The target was an archaeal adenosylmethionine decarboxylase, an enzyme of polyamine synthesis. Its site was a face of β-strands where histidines lie among hydrophobic side chains, with charged loops at the edges.

Target sequence: MKSMRPMSSTSDGKGLIPRGFHVHVDCVGYIPPATDDHSWILELMREAVRNSHAREVHAHVVPFDGSVSPPGFAAVVLIDESHVTAHCYSDRGLLAIDAFTCGKTKPENIIDYLLQSLLAKIPTLQVVNRNHTARFLHDYSIESS

The starting design, a 63-residue minibinder with two helices: GITEHELAEIFLPGFLEDSEIVFKSFQKVLGEPATPAAVEKFMAQWRQIAQEILDEIDAEDAS

Structure prediction before any mutation:
């Protein structure tokens, strides 16, 4: 239970969380196209968000040098009511991208933009799994305040 | 009304849940078990990343 109950005057829960959709794609054959691939991918994610007309809230990427986590990176762009992420173990050639969106923006628009650019830049990259899931955020999870 | 920090707090739990799903997918592709210990190690890293995001937003708001 959160002691902080945002929007308590509107916390009846009736319009807080719209329906959402999640697209998740797993790729193999990732080879870093540059030393700063994590920055390039974060900027590409931000570009995909702008192209989709979703509103960016914050962007963040953490590169992993292999000392604690396998070499690679984790990147996220928070958008209004959702997120876009990329997870990479570059040492193992793994890249996963996902987008969850609510409202008008379709997550496949973000993901397809990303994939088009990634596949063009990294010719060894291959999609091995793609899932599209309807997600219904229930007002109970928001009202648990 | 609602601040960027408050928006992030609302949506980070869903982000963390989806990140766990991605980790399990990675383990499946690699043929490696997603044991509770491996999942927790991965999720602890993502919780730390989530906190860094909140701290960055707070620092931006304070400037």
């Amino acid at each position: 239970m959160k002691s902080m109950r945002p929007m308590s005057s509107t916390s009846d829960g009736k319009g807080l969380i719209p329906r959402g959709f999640h697209v998740h794609v797993d790729c193999v054959g990732y080879i870093p196209p540059a030393t700063d691939d994590h920055s390039w991918i974060l900027e590409l994610m931000r570009e995909a968000v702008r192209n989709s007309h979703a509103r960016e809230v914050h962007a963040h990427v953490v590169p992993f040098d292999g000392s604690v986590s396998p070499p690679g990176f984790a990147a996220v762009v928070l958008i209004d009511e959702s997120h876009v992420t990329a997870h990479c173990y570059s040492d193992r050639g793994l890249l996963a991208i996902d987008a969850f969106t609510c409202g008008k923006t379709k997550p496949e628009n973000i993901i397809d933009y990303l994939l088009q650019s990634l596949l063009a830049k990294i010719p060894t990259l291959q999609v091995v799994n793609r899932n599209h899931t309807a997600r219904f955020l229930h007002d109970y999870s928001i009202e648990s305040s | 009304g609602i601040t960027e920090h408050e928006l992030a707090e609302i949506f980070l739990p869903g982000f963390l849940e989806d990140s766990e799903i991605v980790f399990k997918s990675f383990q499946k592709v690699l043929g490696e078990p997603a044991t509770p210990a491996a999942v927790e190690k991965f999720m602890a890293q993502w919780r730390q990343i989530a906190q860094e995001i909140l701290d960055e937003i707070d620092a931006e708001d304070a400037s």

All structures and binding effects described here were predicted by computation, and none was measured. Each variant was made from, and compared with, the best design so far, called the template.

The first substitution was E56Q, in helix 2, where the glutamate hydrogen-bonded to the target's H58 and H60. The variant was expected to bind about as avidly as the template. Glutamine kept both bonds, suggesting that they did not need a negative charge.

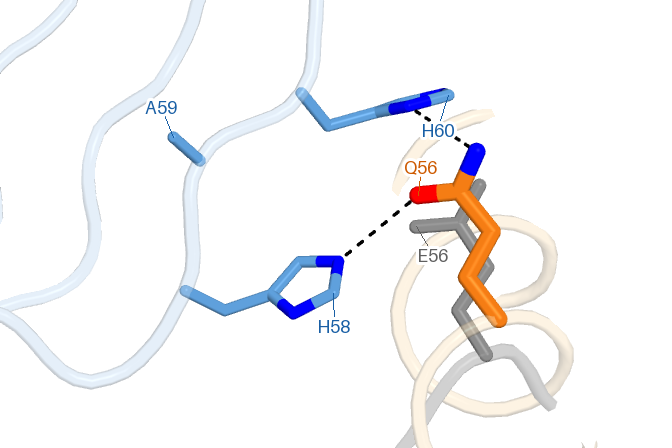
E56Q beside target H58 and H60, with the old side chain gray, the new one orange and target residues blue. Each close-up shows one of several predicted models, with close polar atoms joined by dashes; only those that persist from model to model count as bonds in the text.

D18N, in helix 1, altered an aspartate that touched target H22, hydrogen-bonded to H83 and formed a salt bridge with R135, while lying near the like-charged D98. It produced roughly equivalent predicted binding. Asparagine hydrogen-bonded to target H24 and D98 instead, so relief of repulsion may have offset the lost salt bridge. The starting design remained the template.

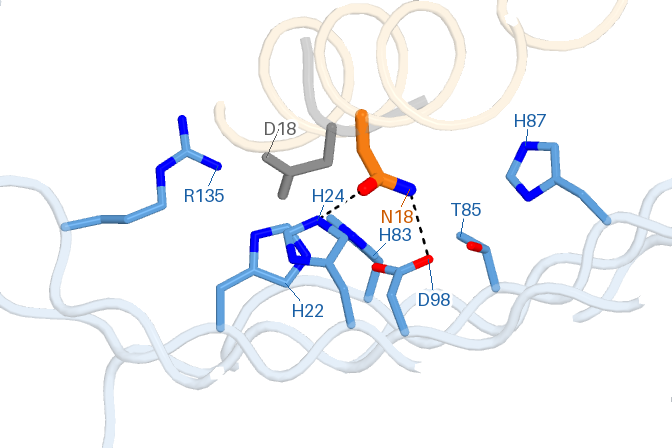
D18N among target H22, H24, H83, D98 and R135.

F26M replaced a helix 1 phenylalanine that rested against target Y89, L94 and A96. Relative to the template, it was predicted to bind better, and it was carried forward. Methionine kept those partners and reached target H87, while binder V29 met target L94. A flexible chain perhaps fitted this patch more easily than a rigid ring.

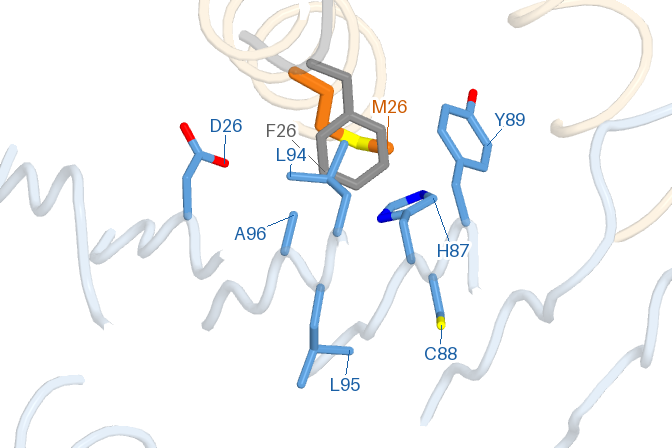
F26M near target H87, Y89, L94 and A96.

E4R changed a glutamate early in helix 1 that only grazed target V57. Computed binding strength was higher than for the template, and the substitution was kept. Arginine lay against V57 and hydrogen-bonded to its backbone, and binder L12 gained contact with target L78. The likely advantage was a long side chain able to donate a hydrogen bond, which glutamate cannot normally do.

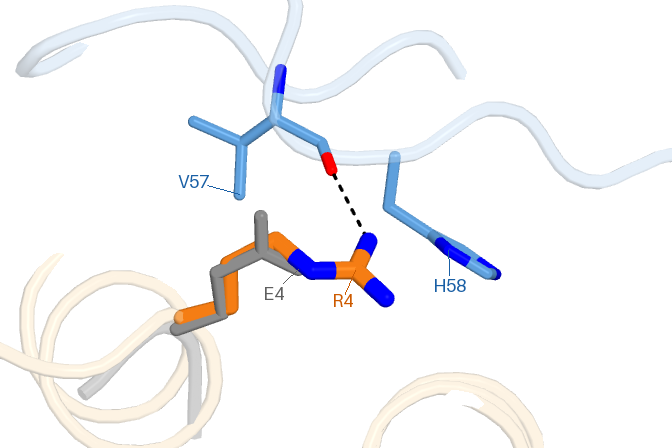
E4R beside target V57 and H58.

V22N, made on the E4R/F26M template, replaced a helix 1 valine nestled among target H24, H87 and D98. This binder was expected to bind less avidly. Asparagine hydrogen-bonded to D98 but left H24, and binder V29 and W46 lost contact with target L94 and V76, respectively. The new bond probably did not repay the cost of taking an amide out of water and loosening the packing.

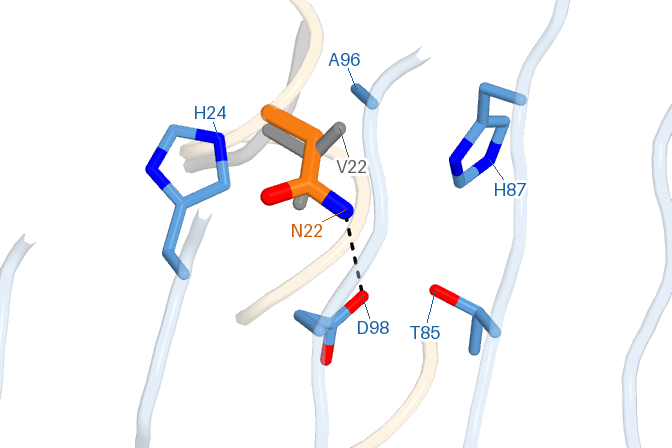
V22N among target H24, H87 and D98.

Q45M, in helix 2, replaced a glutamine that touched target F64 and hydrogen-bonded to S69. Modelled binding was about equivalent, and the template stood. Methionine kept F64 and exchanged the bond for contact with target A74, apparently an even trade.

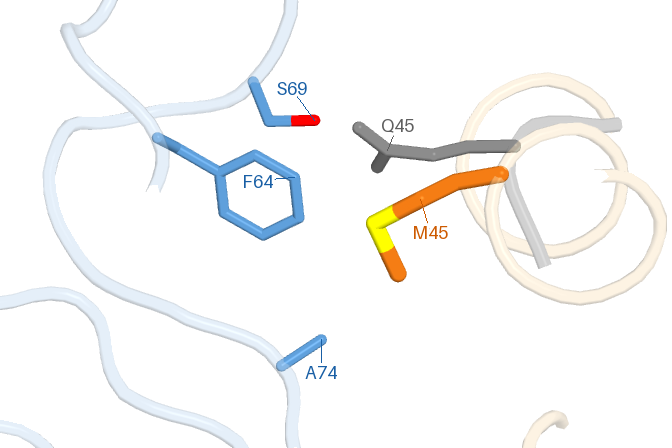
Q45M near target F64, S69 and A74.

Q45F put a ring in place of that same glutamine beside target F64 and S69. Relative to the template, it was predicted to bind worse. Phenylalanine touched target V62 and F64, but the S69 bond was gone and binder I53 parted from target V76. Since methionine had also given up that bond, the ring's rigid bulk was the likelier cause.

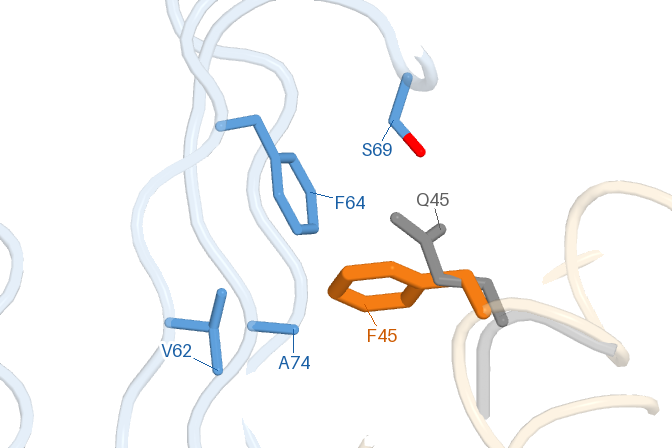
Q45F near target V62, F64 and S69.

E60Y changed a glutamate near the end of helix 2 that had only marginal contact with target H58. Computed binding strength was far lower than for the template. Tyrosine found no lasting partner. Elsewhere, binder W46 gained contacts, but binder R4 lost its backbone bond, and L12 and I53 lost hydrophobic contacts. The binder may have shifted as a whole, though the local contacts did not explain so large an effect.

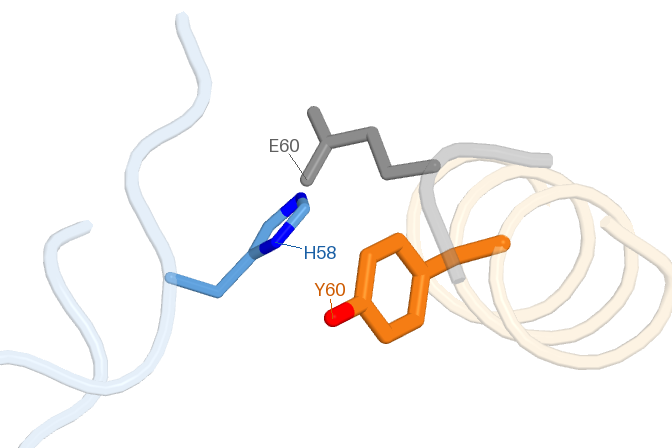
E60Y beside target H58.

W46D replaced a helix 2 tryptophan that lay across target A74, V76 and H87. The variant was expected to bind far more avidly, and it became the template. Aspartate hydrogen-bonded to H87, and binder S25 gained a bond to target H24, although binder V22 lost contact with both histidines. A small carboxylate may have suited this histidine-rich surface better than a bulky indole, letting the helices settle differently.

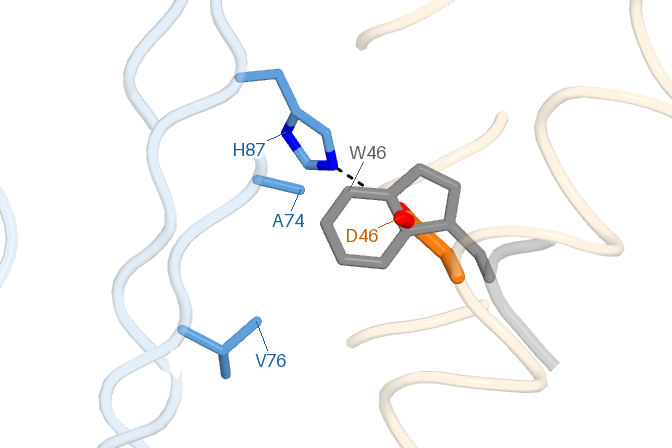
W46D near target A74, V76 and H87.

E17W, made on the E4R/F26M/W46D template, altered a helix 1 glutamate that by then scarcely reached target R135. It produced essentially equivalent predicted binding. Tryptophan also just brushed R135, so this position probably contributed little.

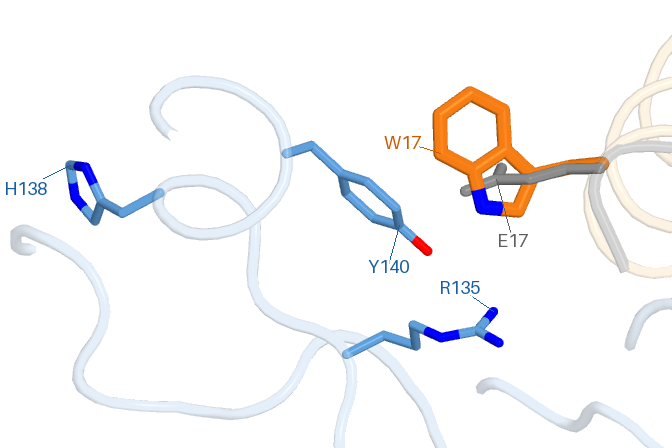
E17W near target R135, H138 and Y140.

I53F replaced a helix 2 isoleucine seated against target H58, H60 and V76. Relative to the template, it was predicted to bind far worse. Phenylalanine kept those neighbours and added target A59 and L78, so lost contacts could not account for the result. The ring may have crowded a space that isoleucine already filled; touching more residues need not mean fitting better.

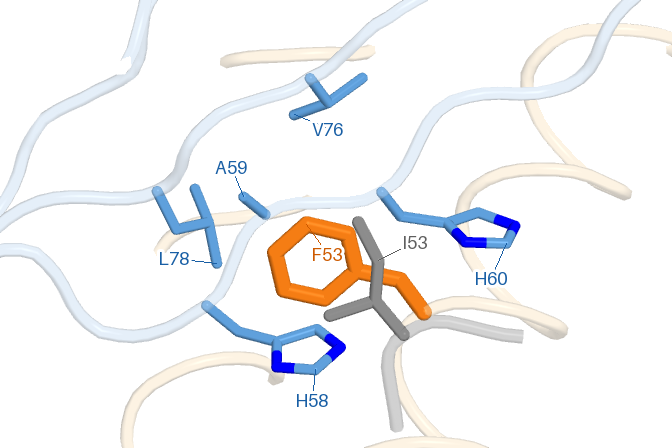
I53F among target H58, A59, H60, V76 and L78.

L30V shortened a leucine late in helix 1 that touched target Y89, R92 and L94. Computed binding strength seemed level with the template. Valine retained only L94, but binder F42 and Q45 picked up target Y89, so either they compensated or the leucine's extra reach mattered little.

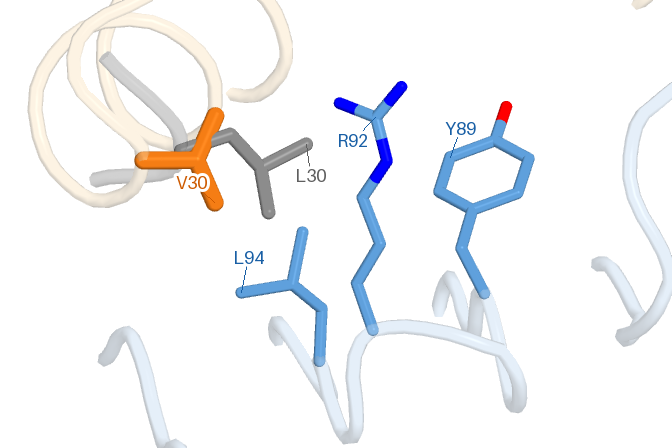
L30V beside target Y89, R92 and L94.

R4G removed the helix 1 arginine that lay along target V57 and bonded to its backbone. This binder was expected to bind less avidly than the template, so arginine stayed. Glycine hardly met V57, which suggested that arginine had offered more than the removal of a negative charge. Glycine may also have loosened the helix.

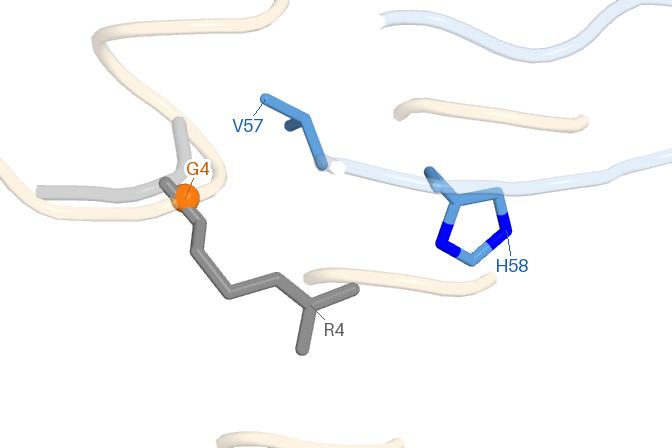
R4G beside target V57 and H58.

E32D, in the loop between the binder's helices, shortened a glutamate that formed a salt bridge with target R92. Modelled binding was about equivalent to the template's. Aspartate preserved the bridge, so either length of acid appeared to serve.

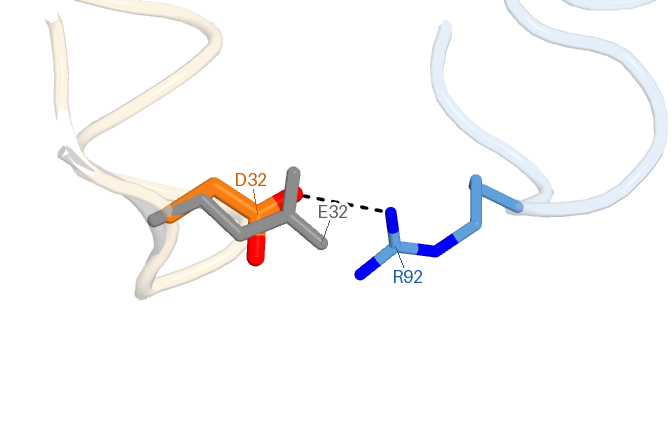
E32D beside target R92.

L30A cut the helix 1 leucine that touched target Y89, R92 and L94 down to a methyl group. Relative to the template, it was predicted to bind about the same. Alanine merely skimmed L94, and no new contacts appeared elsewhere. Taken with L30V, this suggested that the leucine's contacts added little.

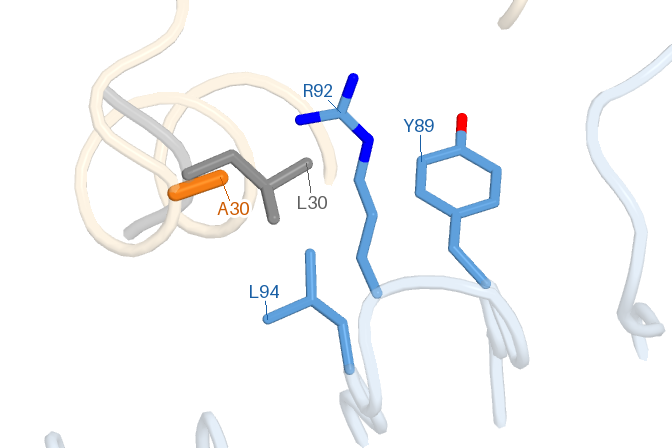
L30A beside target Y89, R92 and L94.

M26L replaced the helix 1 methionine lying against target H87, Y89, L94 and A96. Computed binding strength seemed level with the template, which kept its methionine. Leucine touched only L94 and A96. The earlier gain from F26M therefore probably owed more to having an aliphatic chain in place of a ring than to reaching H87.

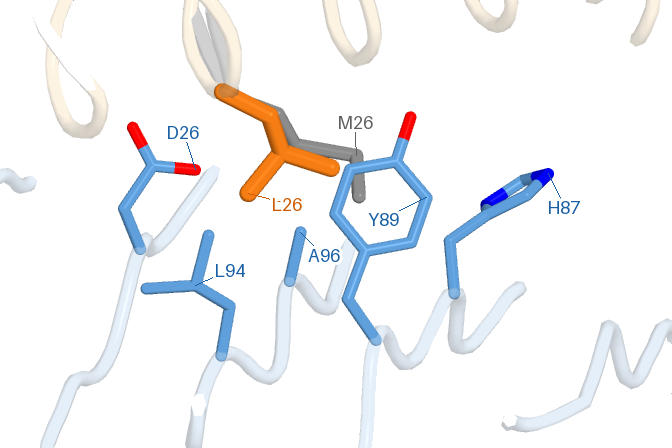
M26L near target H87, Y89, L94 and A96.

The best design overall was E4R/F26M/W46D, predicted to bind far better than the starting design, with a confidently modelled interface.

Its sequence: GITRHELAEIFLPGFLEDSEIVFKSMQKVLGEPATPAAVEKFMAQDRQIAQEILDEIDAEDAS

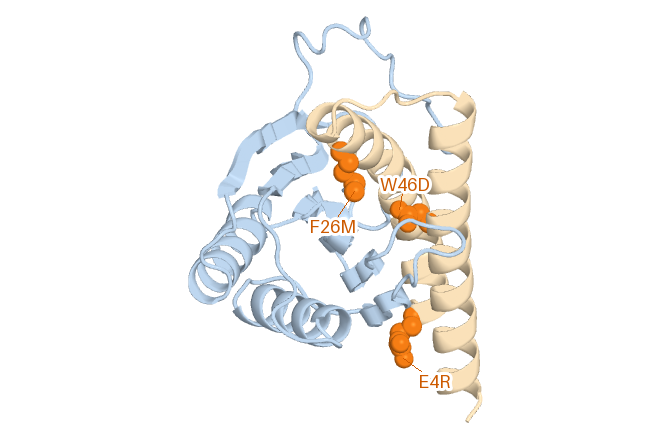
The final complex, with the target pale blue, the binder pale orange and the side chains of E4R/F26M/W46D as orange spheres.

Against this target, the predictions favored three features in the binder: an aspartate at position 46 that could hydrogen-bond to target H87, an aliphatic methionine or leucine at 26 over target L94 and A96, and an arginine at 4 reaching the backbone of target V57. They also favored keeping the compact hydrophobic side chains of binder V22 and I53. Binder F11, L12, F15 and I49 formed part of the modelled interface too, but were never varied.

There was latitude at binder positions 17 and 30, while 18 and 56 accepted an acid or its amide, 32 either acid, and 45 glutamine or methionine. The predictions disfavored asparagine at 22, glycine or glutamate at 4, and above all the aromatic side chains tried at 26, 45, 46, 53 and 60, with the largest penalties at the last three.